# A nanobody against the reductase component of 4-hydroxyphenylacetate 3-monooxygenase

The target is the reductase component of 4-hydroxyphenylacetate 3-monooxygenase, which supplies reduced flavin to its partner oxygenase. The site combines exposed loops, a short stretch of strand and neighbouring helices.

Target sequence: MQLDEQRLRFRDAMASLSPAVNVITTEAEAGAAVSPHRPSCSVTDTPPSVMVCINANSAMNPVFQGNGKLCINVLNHEQEEMARHFAGMTGMTMDDRFGLSGWQKGALGQPVLKGALASLEGEISQVQTIGSHLVYLVEIRNITLSQQGHGLIYFKRRFHPVMMEMDVVA

Starting nanobody: QVQLVESGGGLVQPGGSLRLSCAASGFTFSKANMIWVRQAPGKGPEWIAYISKKGYITRDDSTKGRFTISRDNAKNTLYLQMTSLKPEDTALYYCARVDPYDDGFPYRGPGTQVTVSS

All complexes here are modelled, and all binding outcomes are predictions drawn from them, not measurements. Numbering runs sequentially along each chain, without an antibody scheme.

At the start, the binder's CDR2 lies across the target's E29–G31 loop and the helix bearing P62 and G66. CDR3 covers the target's N57–A59 loop and reaches M94 and R97, while binder framework residues P45 and W47 rest against target N57 and P62. Each mutant is made from the current lead and compared with it.

## CDR3 and CDR2 around the site

The first mutant, F to Y at position 105, is predicted to bind better. In CDR3, the phenylalanine lies against target N57 and A59. Tyrosine keeps the A59 contact and adds a hydrogen bond to the N57 backbone, so a ring with a polar tip seems to suit this loop. This mutant becomes the current lead.

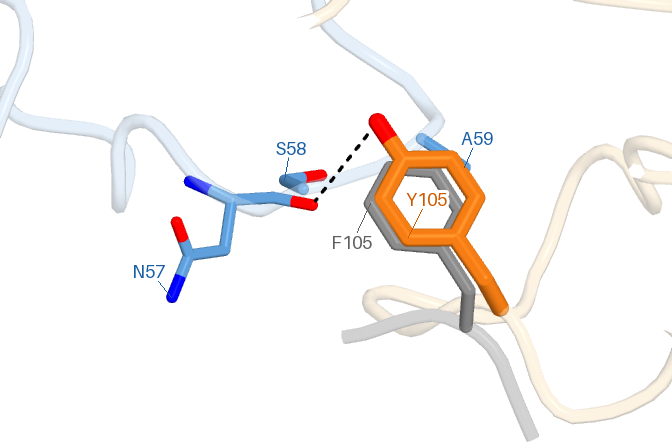
F to Y at position 105, with the old side chain gray, the new one orange, and target N57, S58 and A59 blue. These views use one predicted model apiece and draw its polar contacts as dashes; the discussion ignores those that don't recur across predictions.

S to Y at position 52 comes out far behind in the prediction. This CDR2 serine touches target A30, and tyrosine reaches G31 as well. Despite the added contact, the ring is probably too bulky so close to the target's backbone, and serine stays.

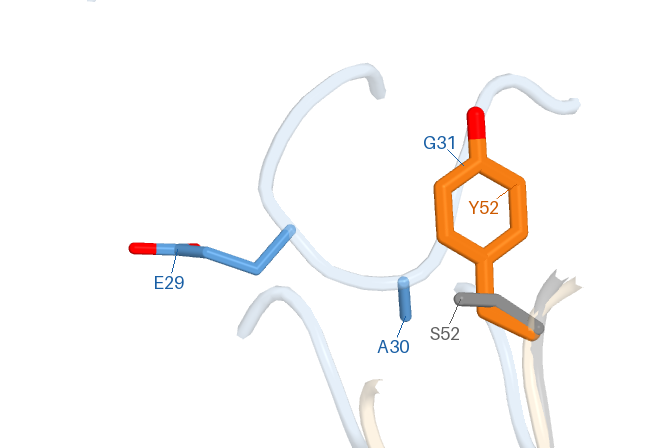
S to Y at position 52, beside target E29, A30 and G31.

With Y to I at position 101, predicted affinity decreases. The CDR3 side chain gives up target M94 and meets F86 instead. A branched aliphatic group may fit this hydrophobic patch less well than a flat ring, and the lead keeps tyrosine.

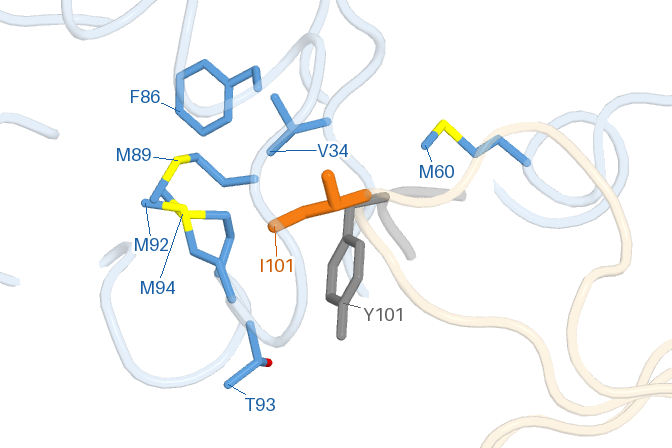
Y to I at position 101, among target residues including V34, M60, F86 and M94.

## The P62 helix and the loop before it

T to V at position 58, in CDR2, is predicted to stabilize the complex. Threonine hydrogen-bonds to the backbone of target P62 and sits against P62 and G66. Valine preserves the packing without the bond, while binder Y56 loses its hydrogen bond and packing with target G66. These losses do not explain the gain, though a methyl may be cheaper to bury here than a hydroxyl. V58 is carried forward.

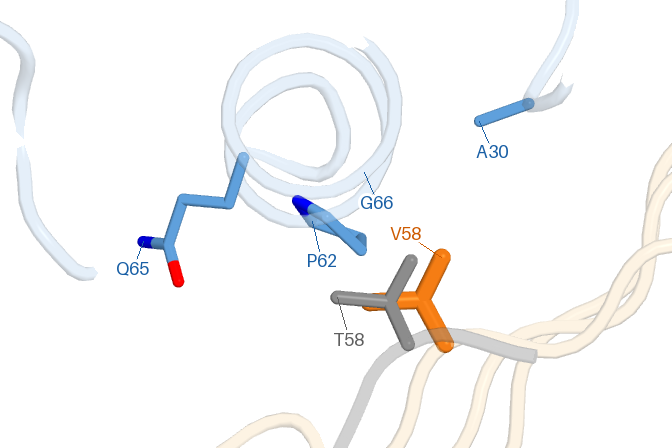
T to V at position 58, with target A30, P62, Q65 and G66.

V to P at position 58 is predicted to bind far worse and is dropped. Proline retains target G66 but loses P62, and the backbone hydrogen bond between binder P100 and target V34 disappears. With its constrained backbone and no amide hydrogen, proline plausibly distorts this end of CDR2.

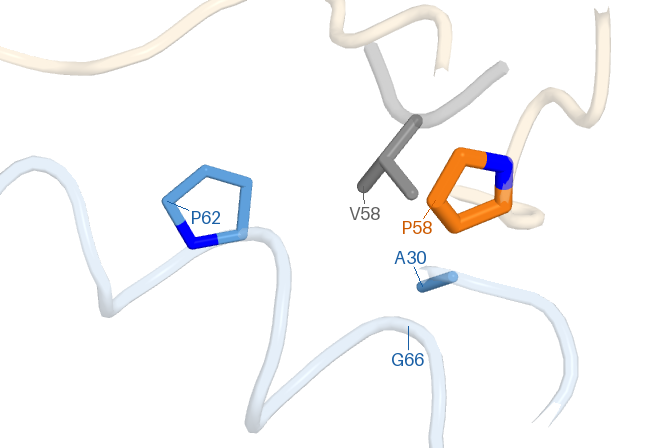
V to P at position 58, with target A30, P62 and G66.

D to L at position 103 leaves predicted affinity about the same. The CDR3 aspartate has a salt bridge to target R38 and a backbone hydrogen bond with A59, whereas leucine finds no lasting partner. Binder D102 takes up a salt bridge with R38, which may compensate. The lead is unchanged.

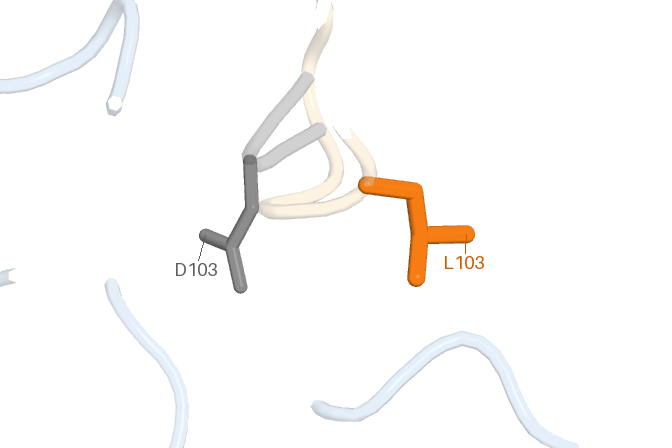
D to L at position 103, with the old binder superimposed on the new pose.

V to L at position 58 is predicted to destabilize the complex severely. Leucine keeps valine's contacts with target P62 and G66 and extends to Q65. With no contact lost, the likely problem is shape: a longer side chain may sit poorly against the helix. Valine stays.

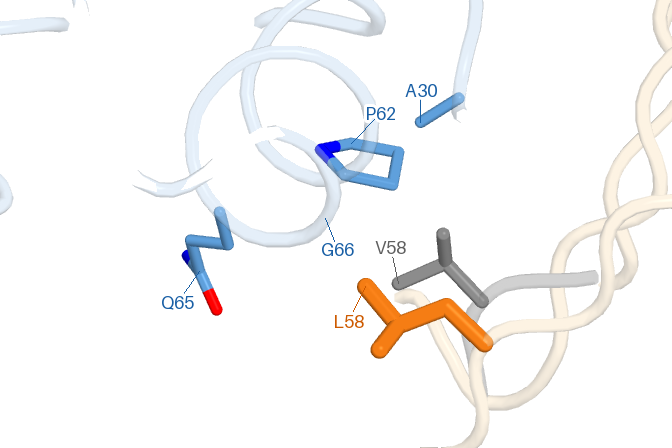
V to L at position 58, with target A30, P62, Q65 and G66.

Y to V at position 105 comes out behind in the prediction and is set aside. Tyrosine touches target N57 and A59 and bonds to the N57 backbone, but valine holds no stable contact, presumably for lack of reach. Binder Y101 also loses touch with target F86.

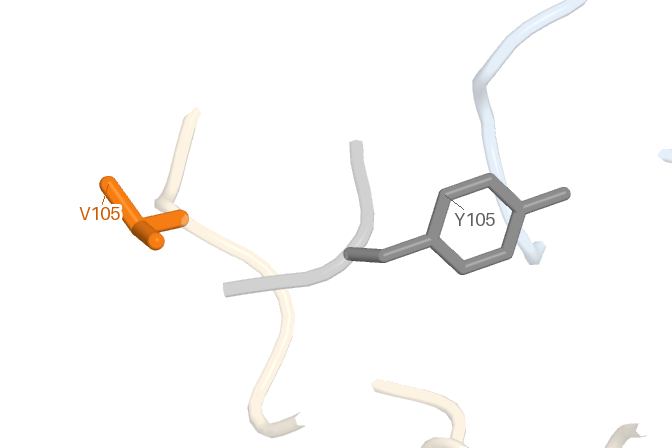
Y to V at position 105, with the old binder superimposed on the new pose.

## The strand and the surfaces flanking it

P to L at position 100 makes little difference to predicted binding. The CDR3 proline contacts target M94 and shares a backbone hydrogen bond with V34, while leucine settles against A33. Binder D102 gains a backbone hydrogen bond to target S58, and binder Y101 loses target F86. The changes appear to cancel, and proline is retained.

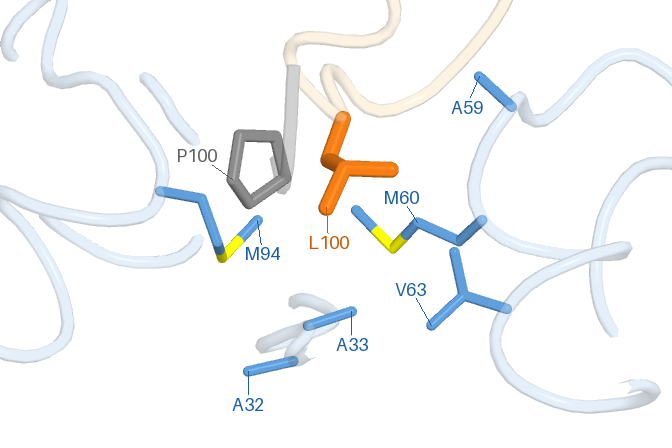
P to L at position 100, with the old binder overlaid on the new pose near target A32, A33, A59 and M94.

Predicted affinity falls sharply with Y to G at position 56. The CDR2 tyrosine covers target E29 and A30, while glycine only grazes E29. In CDR3, G104 gains a backbone hydrogen bond with target N57, but P100 loses its bond with target V34. Removing the side chain probably costs packing and loosens CDR2, and the mutation is not kept.

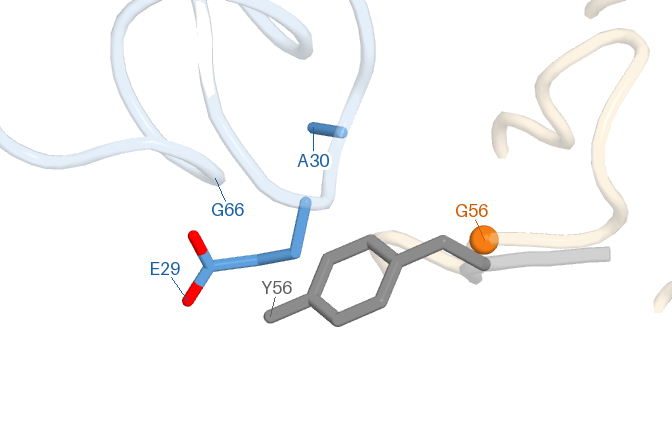
Y to G at position 56, with target E29, A30 and G66.

V to L at position 98 is predicted to bind much worse. Either CDR3 residue touches target A59, but with leucine, binder V58 parts from target P62 and binder P100 loses its bond to target V34. The extra bulk may disturb the seating of both loops, and the lead keeps valine.

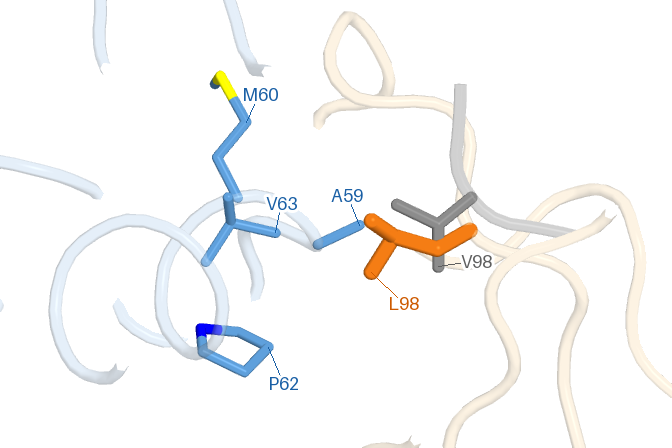
V to L at position 98, with target A59, M60, P62 and V63.

Y to E at position 101 comes out about level in the prediction. In the current lead, the ring lies against target F86, T93 and M94. Glutamate trades these for a backbone hydrogen bond to target S58, which may offset the lost packing. The lead stays as it is.

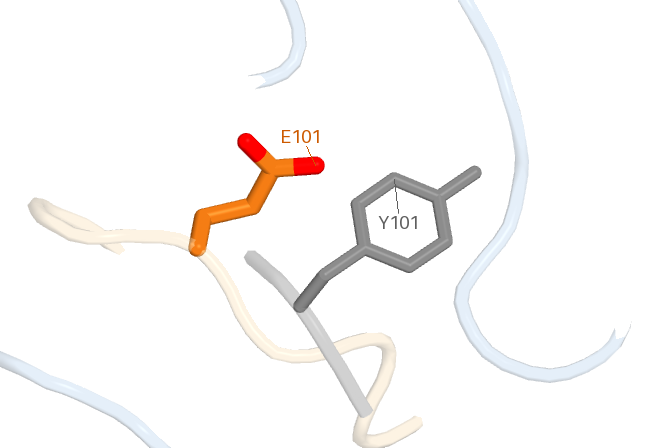
Y to E at position 101, with the old binder superimposed on the new pose.

## The E29 loop and the surface under CDR3

With Y to V at position 56, predicted affinity increases. Valine maintains the contacts with target E29 and A30. Binder S52 now hydrogen-bonds to the E29 backbone and touches A30, and binder K54 leans on E29, although binder V58 loses target G66. A compact side chain seems to let CDR2 settle against this loop while providing packing that glycine cannot. This mutant becomes the current lead.

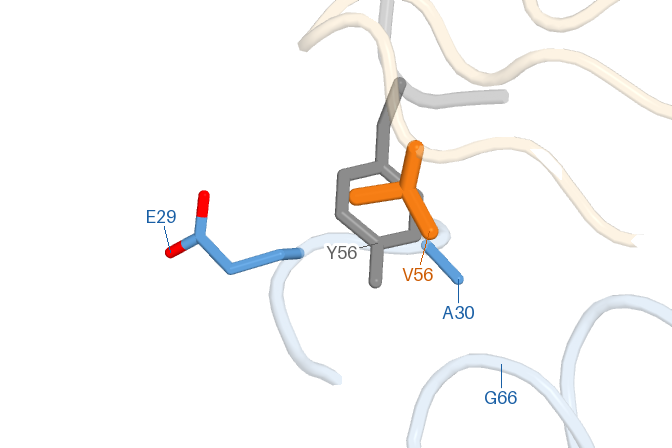
Y to V at position 56, with target E29, A30 and G66.

Y to R at position 50 falls far behind in the prediction and is discarded. This CDR2 tyrosine bridges loop and helix, bonding to the backbone of target A30 and nestling against A30, P62 and V63. The arginine mutant cannot be placed reliably, so its contacts are unknown. A flexible, charged side chain is probably a poor match for this largely nonpolar spot.

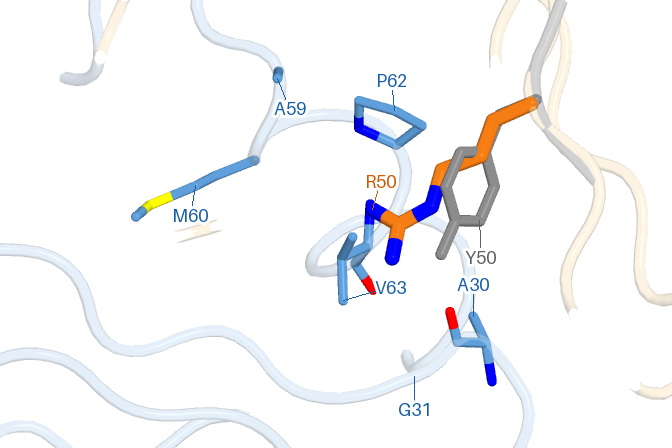
Y to R at position 50, with the mutant overlaid on the earlier pose near target A30, G31, P62 and V63.

Y to S at position 101 is predicted to destabilize the complex. Tyrosine here meets target F86, M94 and R97, whereas serine only brushes V34 and M60. Like isoleucine, it gives up the ring without the new hydrogen bond seen for glutamate, which may explain the difference. Tyrosine stays.

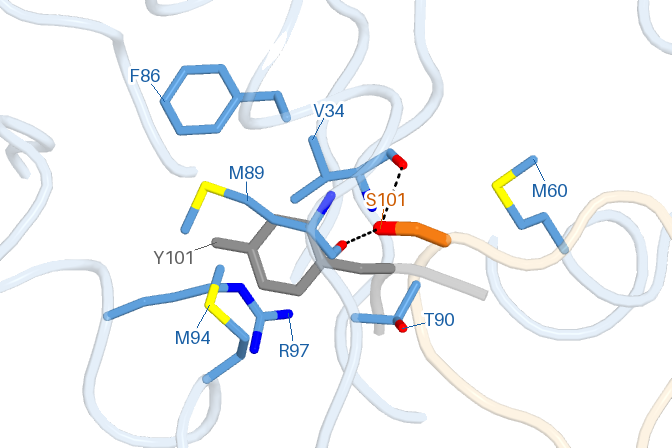
Y to S at position 101, among target residues including V34, M60, F86, M94 and R97.

S to R at position 52 greatly decreases predicted affinity. Serine bonds to the backbone of target E29 and touches A30; arginine bonds to the A30 backbone and contacts A30 and G31. The pose shifts, bringing binder I35, W47 and V58 against target P62, Q65 and G66, respectively. Meanwhile, binder K54 loses its salt bridge and packing with E29, and binder V56 loses A30. As with tyrosine, bulk seems to be the trouble, and serine remains.

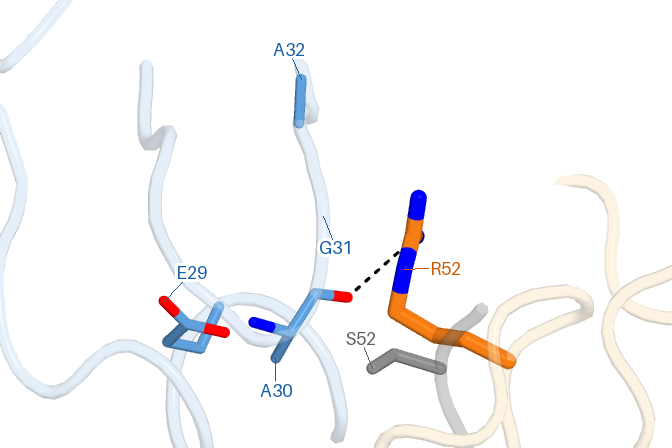
S to R at position 52, with target E29, A30, G31 and A32.

D to N at position 103 is predicted to bind about as well as the current lead. The aspartate's salt bridge to target R38 and hydrogen bonds with S58 and A59 all go, and asparagine makes no persistent contact. Together with the leucine result, this suggests that these polar interactions bring little net benefit. The mutation is not adopted.

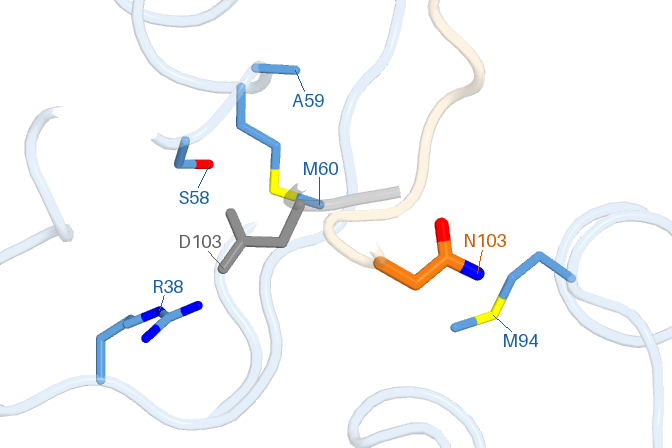
D to N at position 103, with target R38, S58, A59, M60 and M94.

## The whole interface

The best design carries F to Y at position 105, T to V at position 58 and Y to V at position 56. It is predicted to bind far better than the start, with a confidently modelled interface.

Final nanobody: QVQLVESGGGLVQPGGSLRLSCAASGFTFSKANMIWVRQAPGKGPEWIAYISKKGVIVRDDSTKGRFTISRDNAKNTLYLQMTSLKPEDTALYYCARVDPYDDGYPYRGPGTQVTVSS

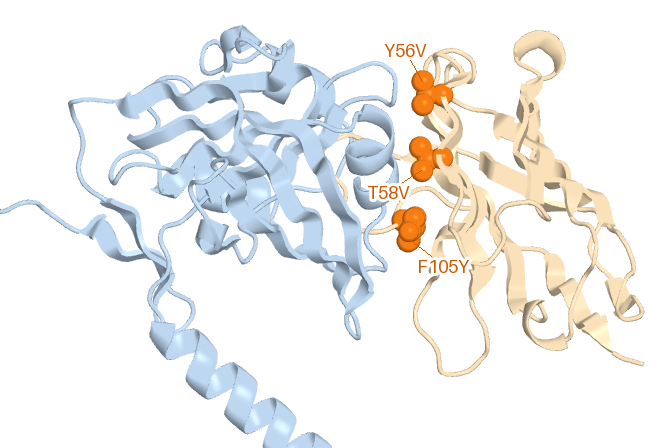
The final complex, with the target pale blue, the binder pale orange, and side chains that differ from the start as orange spheres.

The predictions favor a close-fitting CDR2 against the target's E29 loop and P62 helix. That means tyrosine at binder position 50 to span the two, a small serine at 52, and compact valines at 56 and 58, with binder K54 pairing with target E29.

In CDR3, they favor valine at 98 and a tyrosine at 105 that reaches the backbone of target N57. Position 101 does well with tyrosine against target F86 and M94, though glutamate is tolerated with a different contact. Position 100 accepts leucine, and 103 does not need its charge.

The substitutions to avoid, as modelled, are bulky residues at 52, leucine at 58 or 98, proline at 58, glycine at 56 and arginine at 50, and less severely, valine at 105 and isoleucine or serine at 101. On this surface, the predictions favor side chains sized to fit over those that simply touch more of the target.